Target, the phosphonate metabolism protein/1,5-bisphosphokinase PhnN from an unclassified Tropicimonas: MAGRVFAVVGPSGAGKDTLMAEAARLRPDLHIVRRAITRRVAGGTESFDAVTEEEFLSRKTAGQFVFDWQAHGRRYGIPRSIDRALSEGRDVLFNGSRAIVAHAWEEYPGLTVILVTASVPTLARRLAERGRETPVEVAQRLARAVYEIPCGPPIRVVENDGTLASATRAFLGALQPLRI

Starting minibinder: SRREEQKEALEDAYQKLVPELIEFYFSEDDGEPSDKQKKAIDDLIDVVKDIVDESSDVYDLAMDFIERYEAGEEFNIEQLLSVYEAVIDELEQ

Co-folded model of the target and the binder:
Amino acid sequence: MAGRVFAVVGPSGAGKDTLMAEAARLRPDLHIVRRAITRRVAGGTESFDAVTEEEFLSRKTAGQFVFDWQAHGRRYGIPRSIDRALSEGRDVLFNGSRAIVAHAWEEYPGLTVILVTASVPTLARRLAERGRETPVEVAQRLARAVYEIPCGPPIRVVENDGTLASATRAFLGALQPLRI
Amino acid sequence: SRREEQKEALEDAYQKLVPELIEFYFSEDDGEPSDKQKKAIDDLIDVVKDIVDESSDVYDLAMDFIERYEAGEEFNIEQLLSVYEAVIDELEQ
């Protein structure tokens, strides 16, 4: 039976990489995708293939990416090696973005999106705690923006607003098949 | 006192950081902090480094975040908040 594809998305700073790393540690059967990124290595960071612009374009021309995108002055590529992992029956997790959800769904119609986020009330309380603003003032600032995911594949929400252990359990639970 | 000065400096850096964290949280996927956001984060980190040393109970927590951030790992608001909360709590002992 072929593996399943999961795109992990969410606001910057929501802790996606940490939860993916914990999932990899607790579920070594998962295939965590190493993205190709035109980002210079500045030390330790998410497990990715740091490539130059020239190398990236060469790999793209050679057809080595299932899809790619640009953001923040950088190029991001998802390698075709995920197809091998799927054929071996492994579930695949990749760090994605809102911009590529529709394209990824075209390539993998069984795609599930894992949205890692925090609840606004919890984030507002923590940002206001021991600060000089009230939770209400912070919540009002937070309410001005909505994180939107394009219509398409199923979305499973993981709220990362408690302990790492509880968020990890929720994340692993979101990877489980639905029961009948 | 020195502890009160350290607490005030930490709280002042945090107050300047909060609006930058909000803006960063709603920046798009795969975002890195802007130069303005990085300055606010770096200012808080500098204050934390001035307060926390190897004898502090919160040293490992604080340095784990700082080292990951300075190494270019994805910025984690939850870790930052935990560091701030722990350091403030230590100063209030």
């Amino acid at each position: 039976m072929a593996g399943r594809v999961f795109a992990v998305v969410g606001p910057s700073g929501a802790g996606k990489d940490t939860l993916m790393a914990e999932a990899a540690r607790l579920r070594p059967d998962l295939h965590i995708v190493r993205r190709a990124i035109t980002r210079r290595v500045a030390g330790g960071t998410e497990s990715f293939d740091a490539v130059t612009e020239e190398e990236f374009l060469s790999r793209k021309t050679a057809g080595q990416f299932v899809f790619d995108w640009q953001a923040h002055g950088r190029r991001y590529g998802i390698p075709r090696s995920i197809d091998r992992a799927l054929s071996e029956g492994r579930d695949v997790l990749f760090n994605g973005s809102r911009a590529i959800v529709a394209h990824a769904w075209e390539e993998y119609p069984g795609l599930t999106v894992i949205l890692v986020t925090a609840s606004v009330p919890t984030l507002a309380r923590r940002l206001a705690e021991r600060g000089r603003e009230t939770p209400v003032e912070v919540a009002q600032r937070l309410a001005r923006a909505v994180y939107e995911i394009p219509c398409g594949p199923p979305i499973r929400v993981v709220e990362n607003d408690g302990t790492l252990a509880s968020a990890t359990r929720a994340f692993l639970g979101a990877l489980q098949p639905l029961r009948i | 006192s020195r502890r009160e000065e350290q607490k005030e400096a930490l709280e002042d850096a945090y107050q300047k950081l909060v609006p930058e964290l909000i803006e960063f949280y709603f920046s798009e996927d795969d975002g890195e902090p802007s130069d303005k956001q990085k300055k606010a984060i770096d200012d808080l980190i500098d204050v934390v480094k001035d307060i926390v040393d190897e004898s502090s109970d919160v040293y490992d927590l604080a340095m784990d975040f700082i080292e990951r951030y300075e190494a270019g790992e994805e910025f984690n608001i939850e870790q930052l908040l935990s560091v701030y909360e722990a350091v403030i709590d230590e100063l209030e002992q």

The site is rich in arginine. The binder's first and fourth helices lie against the target's Leu123, Leu127, Leu142, Arg126 and Arg130. Acidic binder loops reach toward the target's Lys16, Arg35, Arg39, Arg74 and Arg98, on either side of its Pro11–Gly13 loop. All structures and binding effects here are computed, and none are measured.

Taken alone, the first candidate, E78W, may well bind far more tightly than the start. The binder's Glu78, in helix 4, makes only a salt bridge to the target's Arg126. Trp78 packs against that arginine and the target's Ala118, Thr122, Leu123 and Asn160–Gly162. Burying a broad ring here probably pays more than the ion pair does, and this becomes the best design so far.

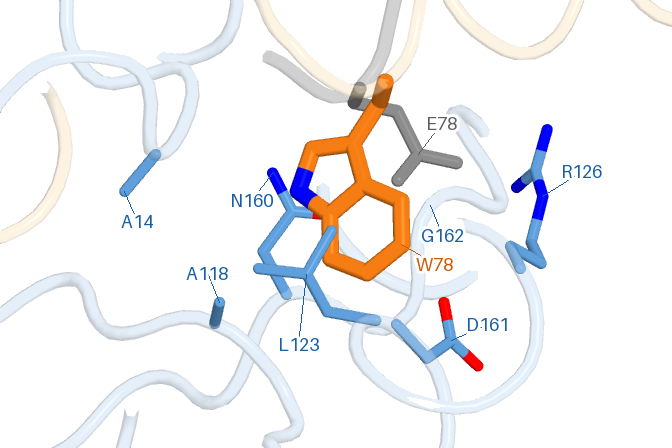
E78W, with the old side chain gray, the new one orange and target residues blue, including Ala118, Leu123, Arg126 and Asn160. Each close-up shows one of several predicted models, with close polar atoms joined by dashes; the description keeps to bonds found in a majority of the models.

Computed for F26E: weaker binding. The binder's Phe26, in helix 1, rests on the target's Arg141 and Ala145. Glutamate keeps only the alanine contact and forms no salt bridge, so it may be putting an unpaired charge on a partly nonpolar surface. Phe26 stays.

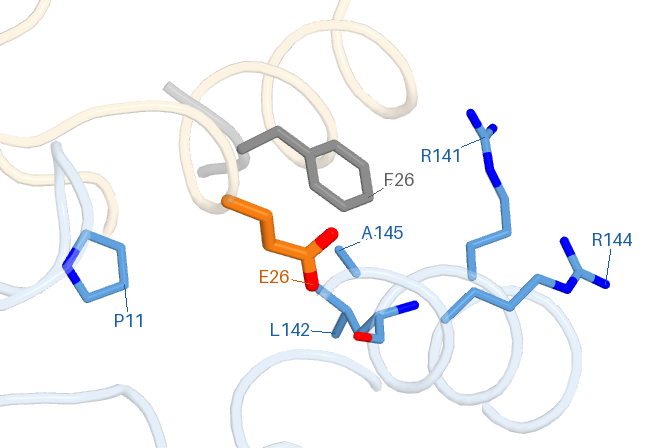
F26E near the target's Arg141, Leu142 and Ala145.

D30W and L81E, when placed in the best design so far, shift predicted binding sharply for the worse. The binder's loop residue Asp30 pairs with the target's Arg35 and touches its Tyr76, while Leu81 in helix 4 packs against the target's Arg126 and Leu127. The candidate has no reliable docking. Either the lost ion pair or a charge in place of leucine could be responsible, and both changes are dropped.

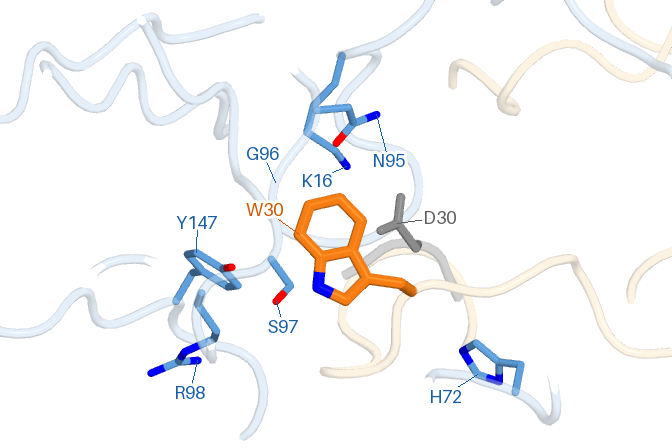
D30W with the target's Lys16, His72, Arg98 and Tyr147.

A quick pass on Y14M, E32D, E85S and E92D predicts that they hurt binding badly. The binder's Tyr14, in helix 1, hydrogen-bonds to the target backbone at Arg126 and Leu127, which methionine cannot do in the same way. The three glutamates pair with target arginines: Glu32 with Arg39 and Arg74, Glu85 with Arg126, and Glu92 with Arg130. With no dependable model of the complex, I can't divide the blame. None is kept.

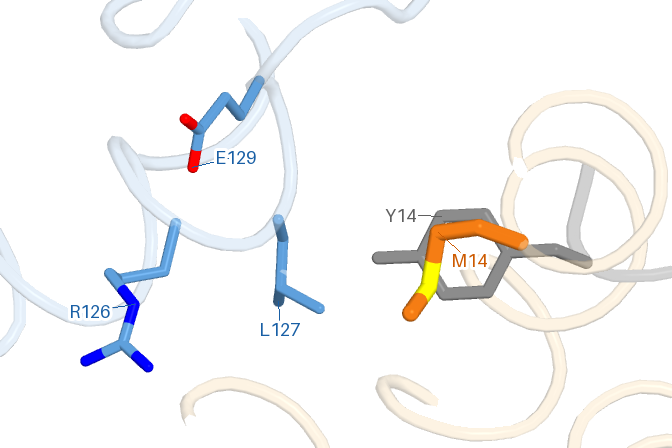
Y14M beside the target's Arg126, Leu127 and Glu129.

Once L21H, F26S, R68Q and A71N are introduced, the modelled interaction weakens greatly. The binder's Leu21 covers the target's Leu127, and Phe26 covers its Arg141 and Ala145, whereas Arg68 and Ala71 in helix 3 contribute little or no contact. Making the first two polar is the likelier cause, but the placement is too uncertain to check. The set is discarded.

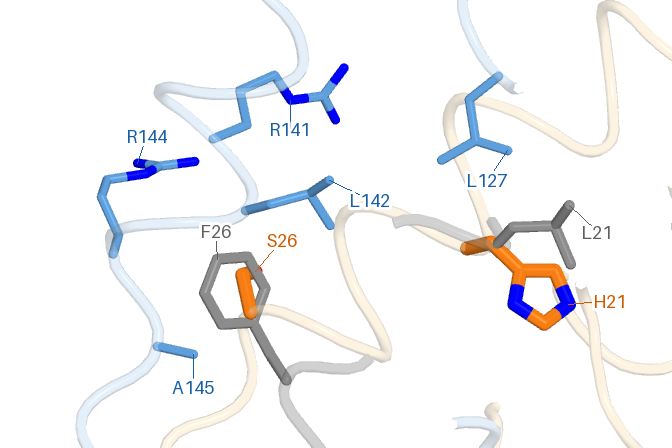
F26S and L21H laid onto the earlier design's pose, near the target's Leu127, Arg141 and Ala145.

The candidate with E32K and I88V may well bind far less tightly than the best design so far. Lysine replaces a binder loop acid facing the target's Arg39 and Arg74, and valine shortens a helix 4 side chain lying on the target's Arg130. Charge repulsion is plausible, though no trustworthy pose emerges and the changes aren't separated. Neither is kept.

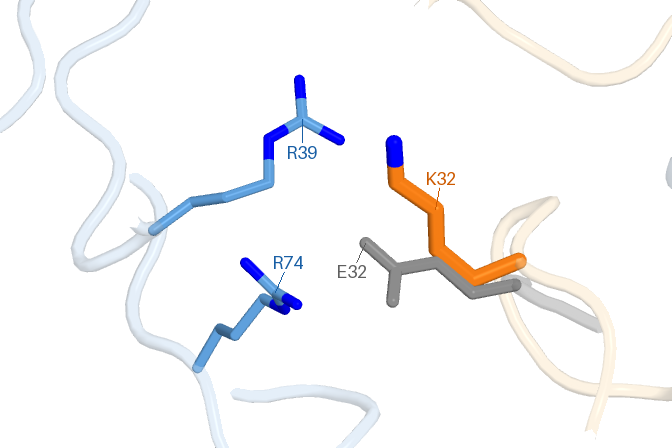
E32K laid onto the earlier design's pose, with the target's Arg39 and Arg74.

Computed for W78Y: much weaker binding. The binder's Tyr78 still reaches the target's Ala118, Leu123, Asn160 and Asp161, but loses Thr122, Arg126 and Gly162. Being aromatic is apparently not enough, and the larger indole seems to fill this spot better. Trp78 stays.

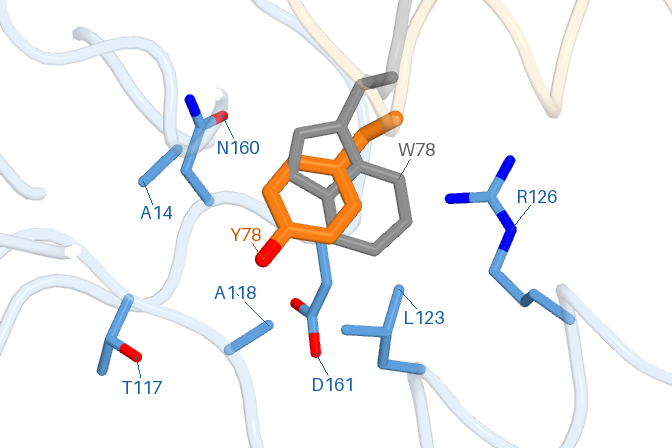
W78Y among the target's Ala118, Leu123, Arg126 and Asp161.

Y14G shifts predicted binding very unfavorably. Glycine gives up the binder tyrosine's hydrogen bonds to the target backbone at Arg126 and Leu127 and makes no lasting contact. It may also loosen helix 1, since glycine is a poor helix former. Tyr14 stays.

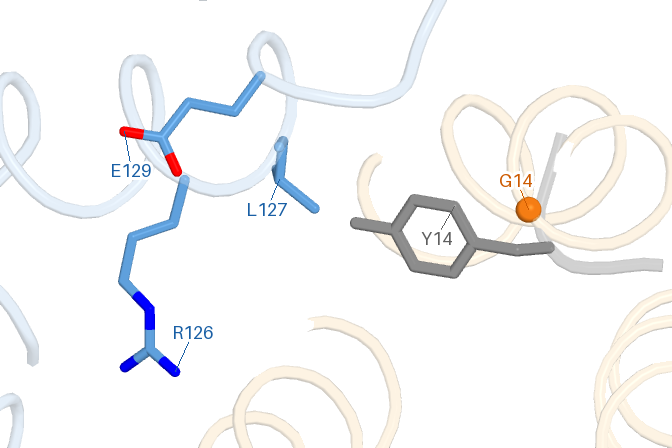
Y14G next to the target's Arg126 and Leu127.

At a quick pass, E73F with I88F is predicted to help binding. The binder's loop residue Glu73 touches the target's Gly44 and hydrogen-bonds to its Thr45, while Phe73 packs on the target's Ser47 instead. Phe88 lies on the target's Arg130 as isoleucine does, perhaps offering a flatter face to the arginine. The gain comes despite the binder's Glu92 losing its salt bridge to Arg130. Neither change can be credited alone, and both go into the best design so far.

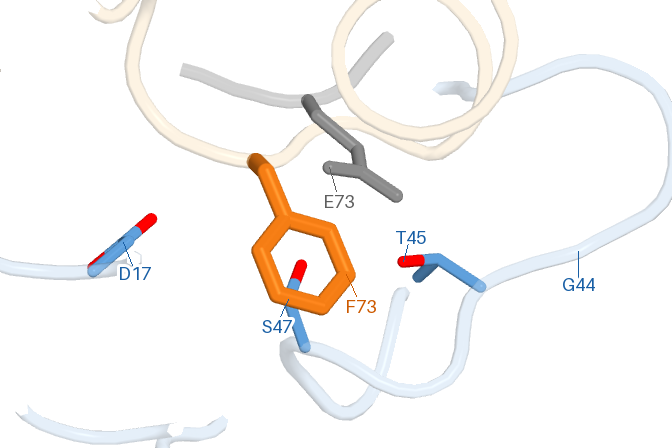
E73F near the target's Gly44, Thr45 and Ser47.

Once D29L is introduced, the computed interaction weakens sharply. The binder's loop residue Asp29 pairs with the target's Arg98 and hydrogen-bonds to its Tyr147 and the backbone of Gly10, His72 and Arg98. Leucine only packs against His72. In this setting that seems a poor trade for the polar network, so Asp29 stays.

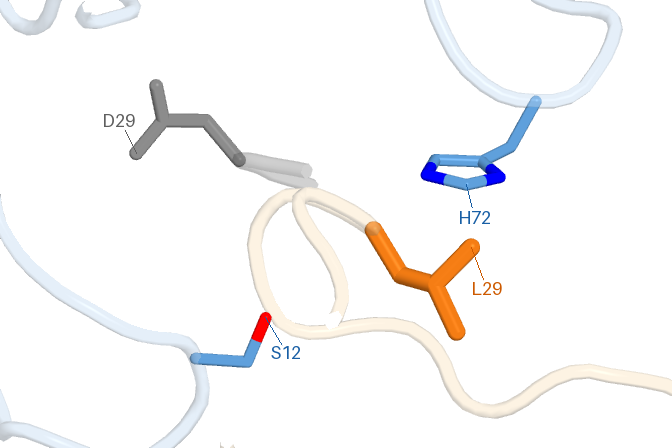
D29L, with the old binder laid onto the new pose, by the target's Ser12 and His72.

Taken alone, I77V may well leave the binder holding far less tightly. At the start of binder helix 4, both side chains pack on the target's Gly13, and the backbone hydrogen bond to it survives. A few contacts elsewhere come and go, but they don't explain so large a loss. Ile77 stays.

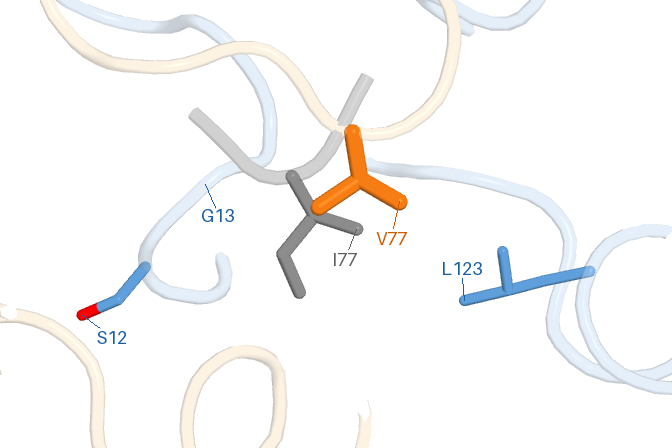
I77V with the target's Ser12, Gly13 and Leu123.

Computed for E11S, F24I, D29S and E85S: much weaker binding, in a shifted pose. The binder's Ser11 gains a hydrogen bond to the target's Arg132, but Ile24 loses the phenylalanine's contact with the target's Ser12. Ser29 merely grazes the target's His72, and Ser85 trades the salt bridge to Arg126 for contact with Arg130. The losses may add up, and none of these changes is kept.

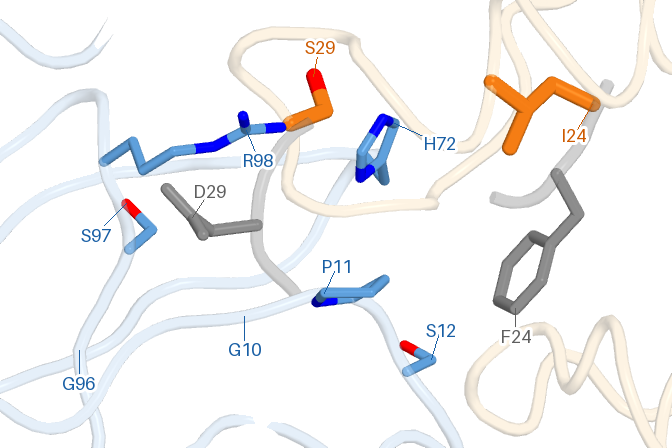
D29S and F24I around the target's Ser12, His72 and Arg98.

E8K, F26Q, D29L and N76D, placed together in the best design so far, shift predicted binding favorably. The binder's Gln26 keeps the contact with the target's Ala145, gives up Leu142 and hydrogen-bonds to the backbone of Arg141, using an amide donor that glutamate lacks. Leu29 again packs on the target's His72, now adding a backbone hydrogen bond to Ser12. Asp76 keeps the asparagine's hydrogen bond to the target's Thr18, and position 8 stays clear of the target. Since D29L alone fares badly, its effect seems to depend on the accompanying changes, possibly through a reseated loop. The whole set is carried forward.

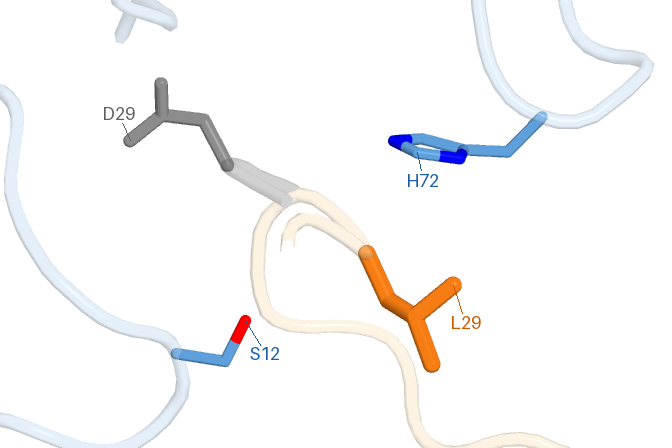
D29L, with the old binder laid onto the new pose, beside the target's Ser12 and His72.

A quick pass on E74K with W78Y predicts serious harm to binding. The binder's loop residue Glu74 pairs with the target's Lys16 and hydrogen-bonds to the backbone of Asp17, while Lys74 forms a salt bridge with Asp17 instead. Tyr78 retains only the target's Leu123. W78Y is already costly alone, so this says little about the lysine. Both are dropped.

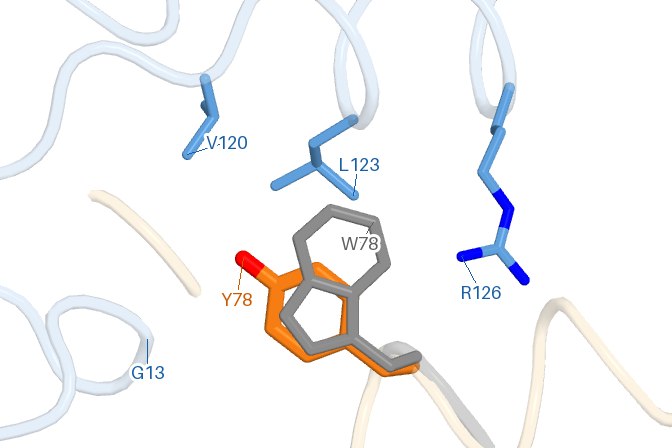
W78Y, with the old binder laid onto the new pose, near the target's Val120, Leu123 and Arg126.

Once E32I is introduced, the modelled interaction persists about unaltered. The binder's Ile32 packs against the target's Arg39 and Arg74 in place of the salt bridges. Those ion pairs therefore look replaceable, perhaps because arginine also offers a nonpolar stalk. With no gain, Glu32 stays.

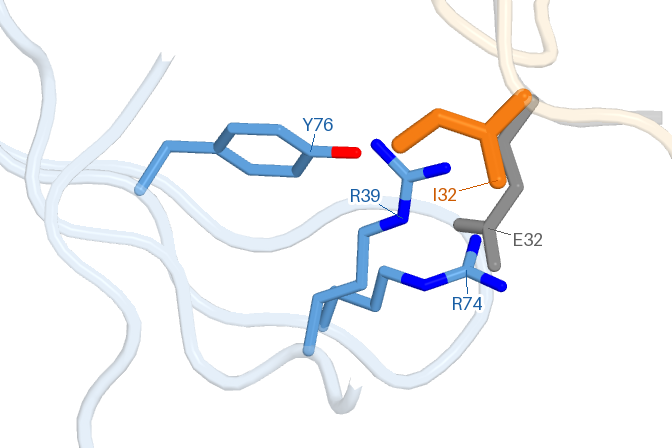
E32I with the target's Arg39, Arg74 and Tyr76.

The best design overall carries E8K, F26Q, D29L, E73F, N76D, E78W and I88F. It has a confidently modelled interface and is predicted to bind far better than the start.

Final sequence: SRREEQKKALEDAYQKLVPELIEFYQSELDGEPSDKQKKAIDDLIDVVKDIVDESSDVYDLAMDFIERYEAGFEFDIWQLLSVYEAVFDELEQ

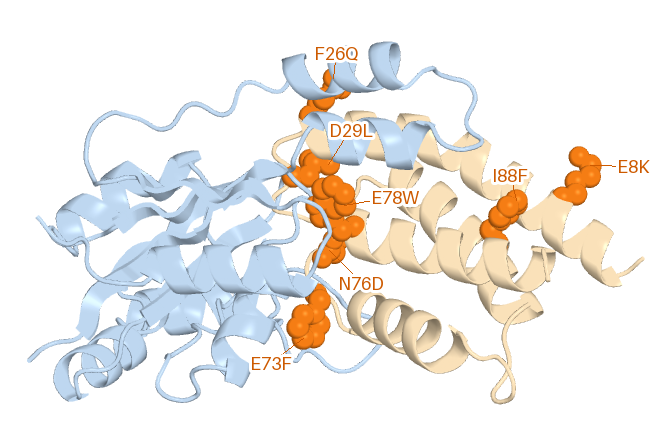
The whole final complex, with the target pale blue, the binder pale orange and side chains that differ from the start as orange spheres.

For this target, the predictions most clearly favor tryptophan at binder position 78, between the target's Leu123, Arg126 and Asn160–Gly162. They also favor tyrosine at 14 to bond with the target backbone and isoleucine at 77 over the target's Gly13. Phenylalanines at 73 and 88 are favored as a pair. Binder Leu21, Phe24, Tyr25 and Leu81 supply further packing, and Asp30, Glu74 and Glu85 meet basic target residues, though none of these is tested alone. Binder position 32 accepts glutamate or isoleucine.

The predictions argue against smaller side chains at binder positions 14, 77 and 78, against glutamate at 26 and, less certainly, against lysine at 32. At 29 they favor keeping aspartate, unless leucine arrives together with Lys8, Gln26 and Asp76.